The target was GldH.

Target sequence: MQGCEENAVVDVNTSMDNGSWGYDKKINVPVQITDASKLYNLYFNLRHTSNYQYSNIFVLIHQKAKGLKTITERKEFKLAYPDGEWLGSGTGNFYSYQLPFRKDYKFPSAGTYVFEIEQNMRDNPLKEIIDVGLRVEPVAAN

Starting minibinder: MFEAERKELLALVEAVLKPGYEVEVEPWEREDSEGEEIAILAVVVTLPNGRKQLFLSETDPEAIQETVEEVKDFQ

The predicted pose of the binder on its target:
Amino acid sequence: MQGCEENAVVDVNTSMDNGSWGYDKKINVPVQITDASKLYNLYFNLRHTSNYQYSNIFVLIHQKAKGLKTITERKEFKLAYPDGEWLGSGTGNFYSYQLPFRKDYKFPSAGTYVFEIEQNMRDNPLKEIIDVGLRVEPVAAN
Amino acid sequence: MFEAERKELLALVEAVLKPGYEVEVEPWEREDSEGEEIAILAVVVTLPNGRKQLFLSETDPEAIQETVEEVKDFQ
């Protein structure tokens, strides 16, 4: 079972219309960092149907902030074992993930950041994606 | 523009695929939200159960070698 504590700075998801994530649908998540001396863990949130066609997913994640250079990363996440069994938490026909992509991350300054997430697969639209999002939480030692 | 690299990567991956697996390799460019061109070789492996796996390779020889090993290890 996942923890239920509400210490996250953000933990949000955006639903896809008809389970379709096109190249034109970029998910923007504002994040307020009030204490840049802390370390943070960042997760990509994903939920897909049992009919998702790939065992993995590539996304582009852009970190934007006023006065700072945008940071862009291409991230790959494994979603299934080779035998096809999904790695995510499932009930019925949906599988859910919180996939870490930065651990012990120190933001360069306090302020508002916007994380923009776009799919980086060859399918446009990418089918069978229910929602996509971001979780940002301080490292527990803070 | 990357036909030689595409053919090389395709041949190397075909040589390591187990029976029942299929592969296609295509050059792929798209702009990210910042307008930067992303130019890569996209390798789509279809498993015997119909599931797909995507590998993304840059075009230099070291990246091609790494991608072939990823495909080999994925199986």

Every structure here was predicted, and every verdict on binding was computed from those models rather than measured.

R51K+Q53F was predicted to make a worse binder than the start, which remained the working design. On the binder's third strand, Arg51 had rested against target Gln53, Tyr54, Ser55 and Trp86 and hydrogen-bonded to the backbone of Gly84. Lysine bonded to the target's Tyr52 backbone instead and let go of Ser55. Binder Phe53 reached target Ser55 and Lys78 as well as Asn56, but either swap could have caused the loss.

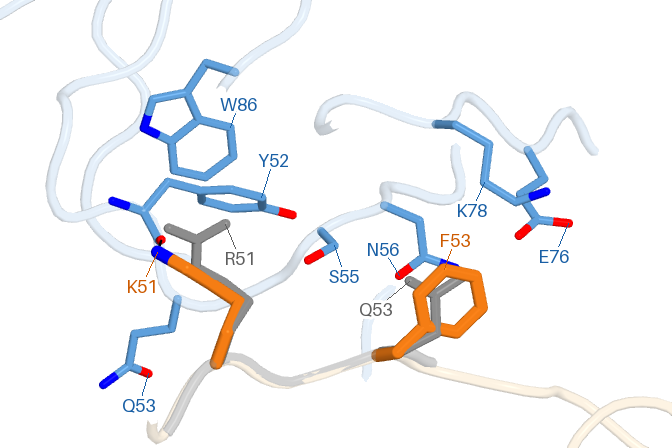
R51K+Q53F near target Tyr52, Asn56 and Trp86, with old side chains in gray, new ones in orange and target residues in blue. These views use one predicted model apiece and draw its polar contacts as dashes; some don't hold up in repeat predictions, and the text doesn't count them.

Against the working design, E34D+R51Y+L56F lost heavily on predicted binding. Binder Tyr51 kept only target Gly84 and Trp86, without the hydrogen bond, while binder Phe56 held target Phe58 but lost Arg74. The loop swap at 34 made no steady contact. The rigid rings may have fitted less well than the flexible side chains they replaced.

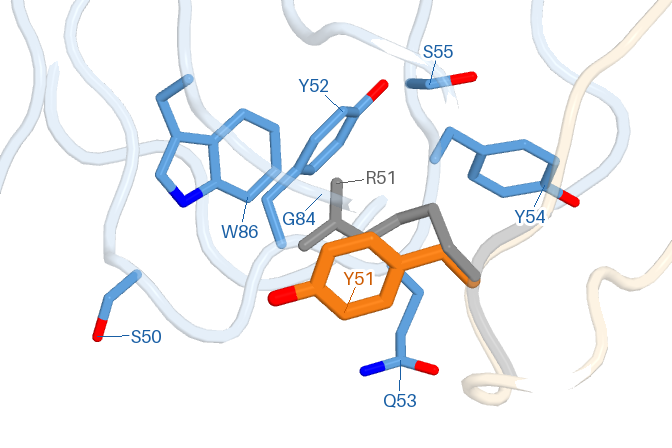
R51Y beside target Tyr54, Gly84 and Trp86.

Following V44T+Q53N, the target was predicted to be bound better, and this variant became the working design. Binder Asn53 stayed against target Asn56 and added a hydrogen bond to Ser55, which also gained a backbone hydrogen bond with binder Lys52. On the second strand, Thr44 gave up valine's faint touch on target Tyr54. The shorter amide at 53 plausibly suited this polar edge, though neither swap was tested alone.

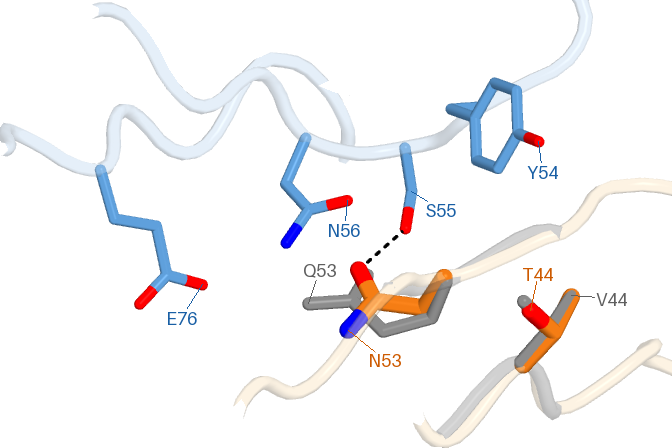
V44T+Q53N near target Tyr54, Ser55 and Asn56.

W28F+E58G+Q65R was modelled as a neutral change and was not kept. On the binder's first strand, Phe28 covered target Asn120, Met121 and Arg122 just as tryptophan had, suggesting that a smaller ring was enough. Binder positions 58 and 65 had no steady target contact before or after.

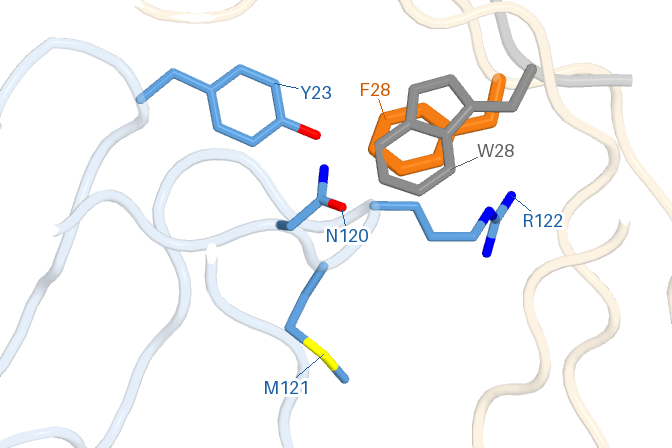
W28F beside target Asn120, Met121 and Arg122.

Compared with the working design, K52V+N53Y+L54V fell far behind on predicted binding. Binder Val52 preserved the backbone pairing with target Gln53 and Ser55, but both recently gained bonds to Ser55 disappeared, with binder Tyr53 bonding to target Glu76 instead. The shorter Val54 no longer reached target Arg122. These losses may have added up along the binder's third strand.

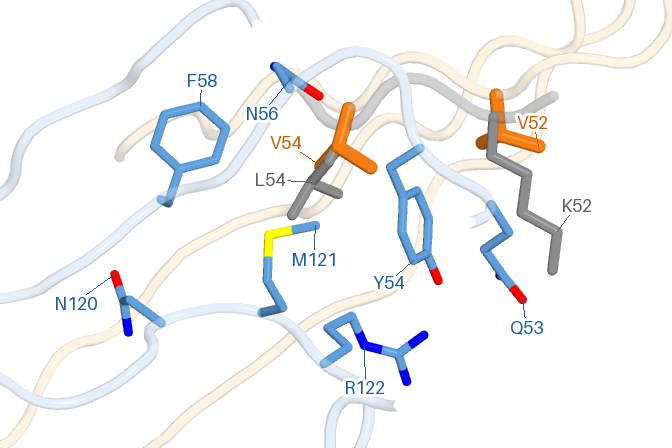
K52V+L54V near target Tyr54, Phe58 and Met121.

After K52Q+N53K+L56A, the target was expected to be bound far less well. The binder shifted to a different pose, in which its Gln52 lost the backbone pairing with target Gln53 and its Lys53 only grazed the surface. Binder Ala56 lacked leucine's contacts with target Phe58 and Arg74. With the whole binder moving, no single swap could be blamed.

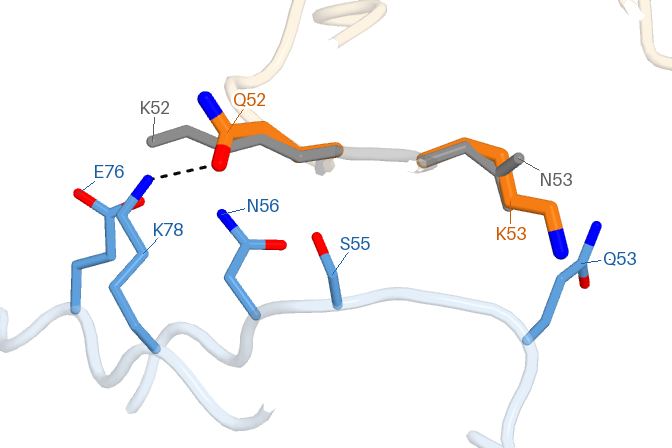
K52Q+N53K near target Ser55, Asn56 and Lys78, with the old binder laid onto the new pose.

R51D+K52I was predicted to give a much worse binder. The model could not place it reliably, so its contacts were unknown. Aspartate is short and negative, and probably could not replace the long, positive Arg51 of the binder against the rings of target Tyr54 and Trp86, though isoleucine may have contributed.

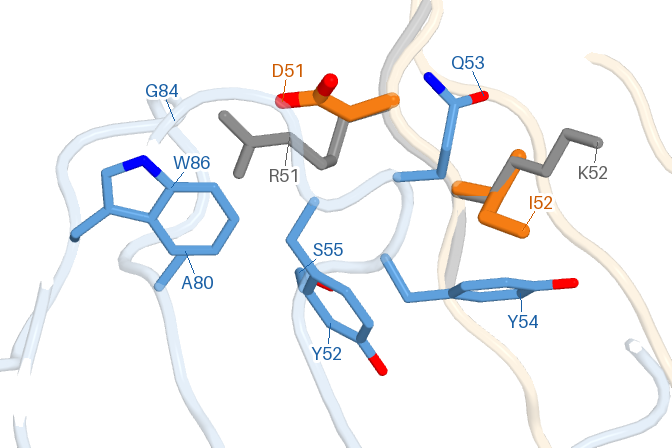
R51D+K52I laid onto the earlier design's pose, near target Tyr54, Gly84 and Trp86.

Against the working design, K52L+L54I lost on computed binding. Binder Leu52 retained all of lysine's contacts, whereas Ile54 lost target Arg122 and the neighboring binder Asn53 slipped off target Asn56. That hinted that isoleucine, which branches close to the backbone, was the less comfortable fit.

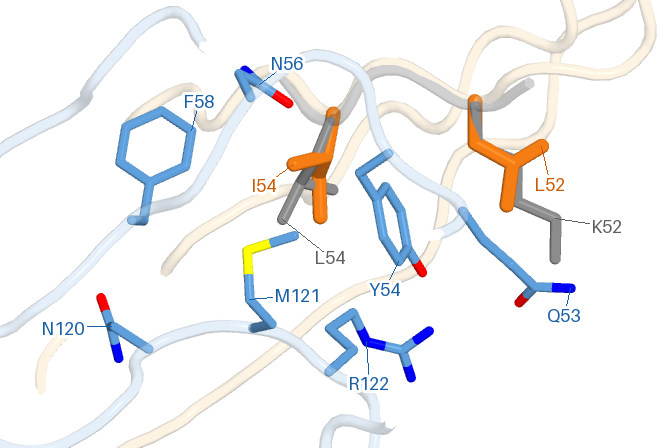
K52L+L54I near target Tyr54, Phe58 and Arg122.

Following R30P+N49P, the predicted hold on the target weakened. Binder position 30 brushed target Asn120 either way, and loop position 49 lost only faint contacts with target Asp83 and Gly84. The contacts explained little, but proline restricts the backbone and may have strained the first strand or the loop.

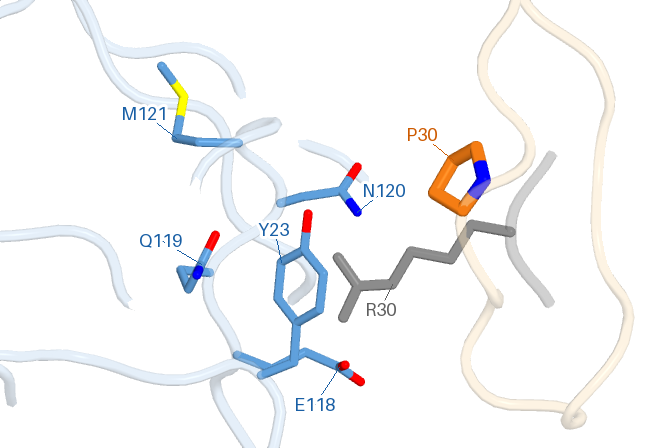
R30P near target Tyr23, Glu118 and Asn120.

L47F+K52V came out neutral in the prediction and was set aside. On the binder's second strand, Phe47 settled against target Pro82, while Val52 kept the backbone pairing but lost the extra bond to target Ser55. Main-chain pairing can accept different side chains, so valine alone probably did not explain the large loss with K52V+N53Y+L54V.

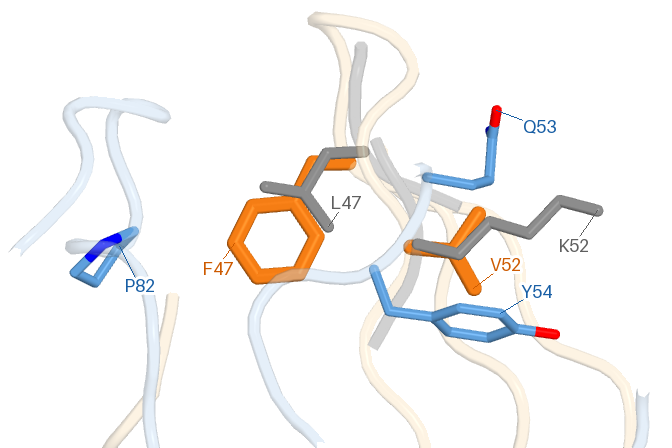
L47F+K52V beside target Gln53, Tyr54 and Pro82.

Set against the working design, E26D+P27A tied on predicted binding and was not adopted. On the binder's first strand, Asp26 maintained the salt bridge to target Arg122, and Ala27 lost only a glancing contact with it. The negative charge seemed to matter more than side-chain length.

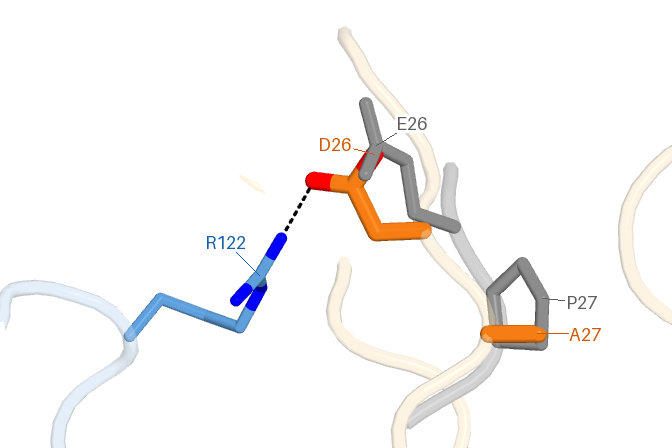
E26D+P27A beside target Arg122.

With R51Q+N53L+L54Q, the target was predicted to be held far more weakly. Binder Gln51 retained only target Tyr54, and the Leu53 side chain could not hydrogen-bond to target Ser55. Binder Gln54 gained a bond to the target's Arg122 backbone but left Phe58. A polar amide probably suited that greasy patch poorly, although the swaps could not be separated.

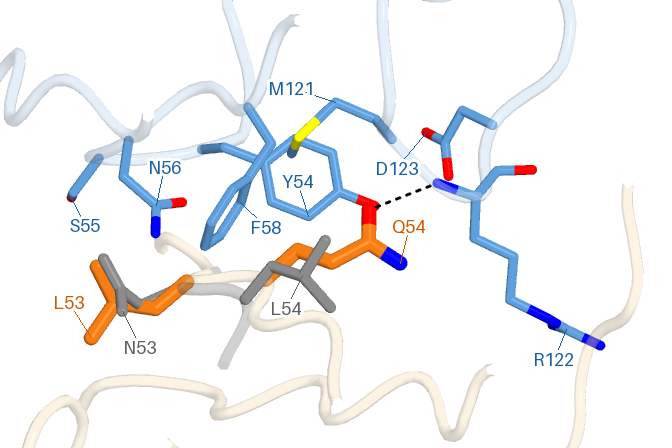
N53L+L54Q near target Ser55, Phe58 and Arg122.

E34Q+N53Q was a neutral change by prediction, leaving the working design in place. Returning binder position 53 to glutamine removed its hydrogen bond to target Ser55. Meanwhile, Gln34 in the binder's loop met target His62 and Thr70 and bonded to Glu116. A gain in one place may have offset a loss in the other.

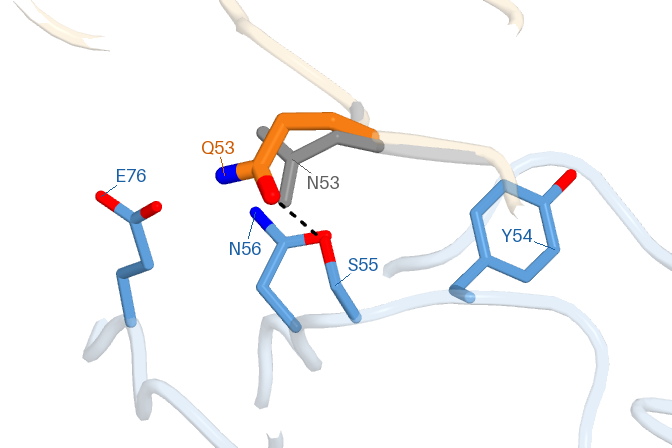
N53Q beside target Ser55 and Asn56.

Relative to the working design, E26D+S33G+L54H lost on modelled binding. The contacts gave no clear reason, since binder His54 touched the same residues as leucine and Gly33 still skimmed target Thr72. E26D had been tolerated earlier, so suspicion fell on polar histidine against target Phe58 and Met121, or on a loop loosened by glycine.

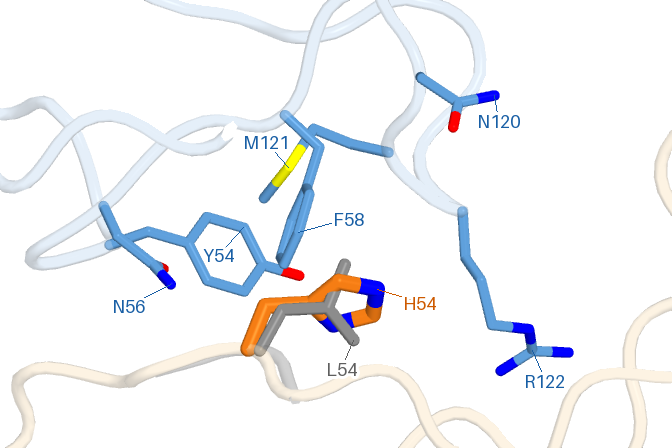
L54H among target Tyr54, Phe58 and Met121.

Following E34Y+I38D+L54I, the target was expected to be bound less well. Binder Tyr34 and Asp38 made no steady contact, while Ile54 lost target Tyr54 and Arg122. Binder Lys52 also lost its extra bond to target Ser55, and Asn53 its contact with target Asn56. This again suggested that isoleucine unsettled the strand, without isolating it.

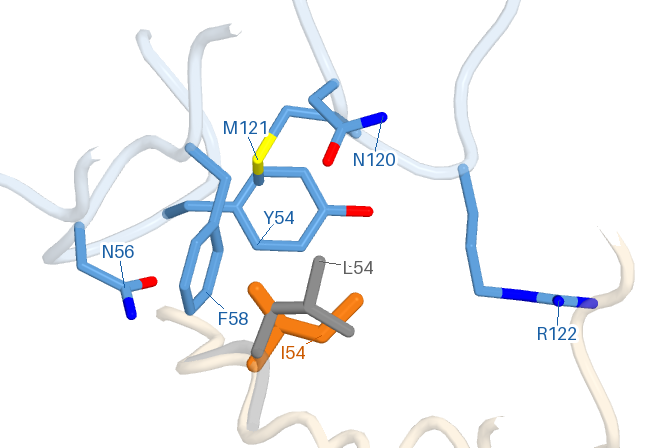
L54I near target Tyr54, Phe58 and Arg122.

W28Y+R51E was predicted to be a far worse binder, and no trustworthy arrangement of the complex emerged. Tyrosine kept binder position 28 aromatic, so the charge reversal at 51 was the likelier cause, echoing the variant with aspartate there.

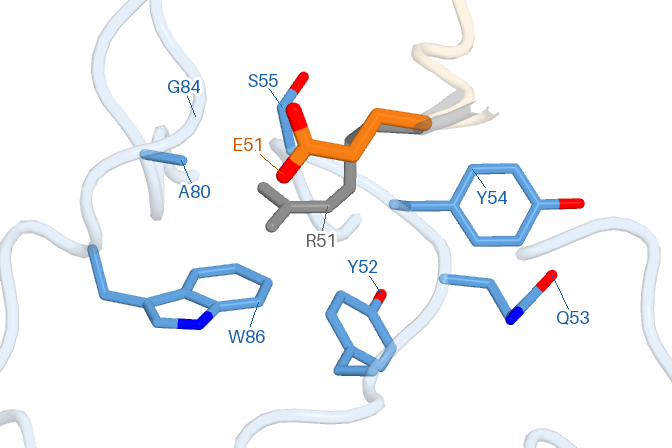
R51E laid onto the earlier design's pose, near target Tyr54, Gly84 and Trp86.

Against the working design, E24K+W28F+Q65R won on predicted binding and was carried forward. Binder Phe28 kept tryptophan's contacts, and neither Lys24 nor Arg65 steadily touched the target. Nearby, binder Glu26 leaned onto target Arg122 and Pro27 gained a backbone hydrogen bond to it, although binder Asp32 approached the like-charged target Glu118. The earlier neutral variant with W28F+Q65R had carried E58G instead of E24K. Lys24 may therefore have helped indirectly, or Gly58 may have masked a benefit.

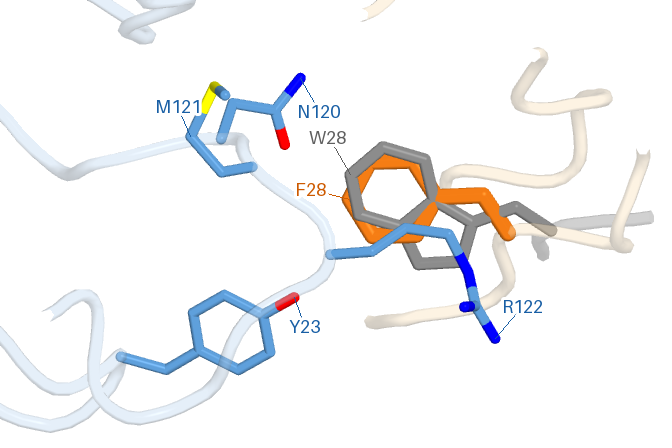
W28F near target Tyr23, Asn120, Met121 and Arg122.

The best design overall thus carried E24K+W28F+V44T+Q53N+Q65R. It was predicted to bind far better than the start, with a confidently modelled interface.

Final sequence: MFEAERKELLALVEAVLKPGYEVKVEPFEREDSEGEEIAILAVTVTLPNGRKNLFLSETDPEAIRETVEEVKDFQ

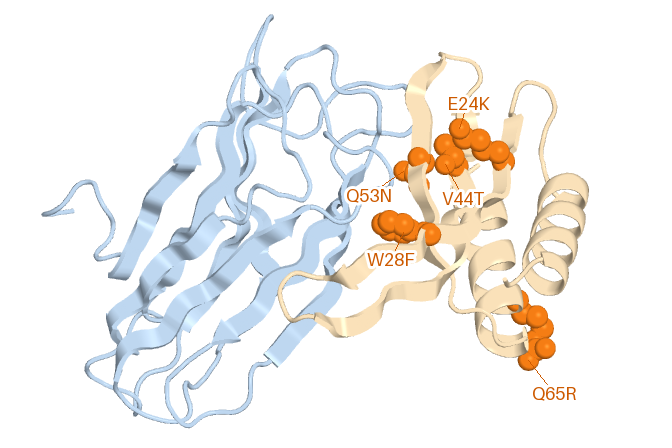
The whole final complex, with the target in pale blue, the binder in pale orange and side chains that differ from the start as orange spheres.

The predictions favored a binder whose third strand paired its backbone with the target around Gln53 to Asn56. Along that binder strand, they preferred arginine at 51 to span target Tyr54 and Trp86 and bond to Gly84, and a short amide at 53 to bond to target Ser55. Leucine was favored at binder position 54, against target Tyr54, Phe58 and Met121, and at 56, against Phe58. Binder position 52 appeared to work mainly through its backbone.

On the binder's first strand, the models favored an acid at 26 for target Arg122 and an aromatic ring at 28 over target Asn120 to Arg122, with phenylalanine sufficient. In the final model, binder Arg30 and Glu34 added salt bridges to target Glu118 and Lys64, respectively, with binder Ser33 supplying hydrogen bonds nearby.

Because the swaps always came in groups, the warnings remained inferences. The predictions disfavored replacing binder Arg51, especially with an acid, putting beta-branched or polar residues at 54, shrinking or enlarging Leu56, and introducing prolines at 30 and 49.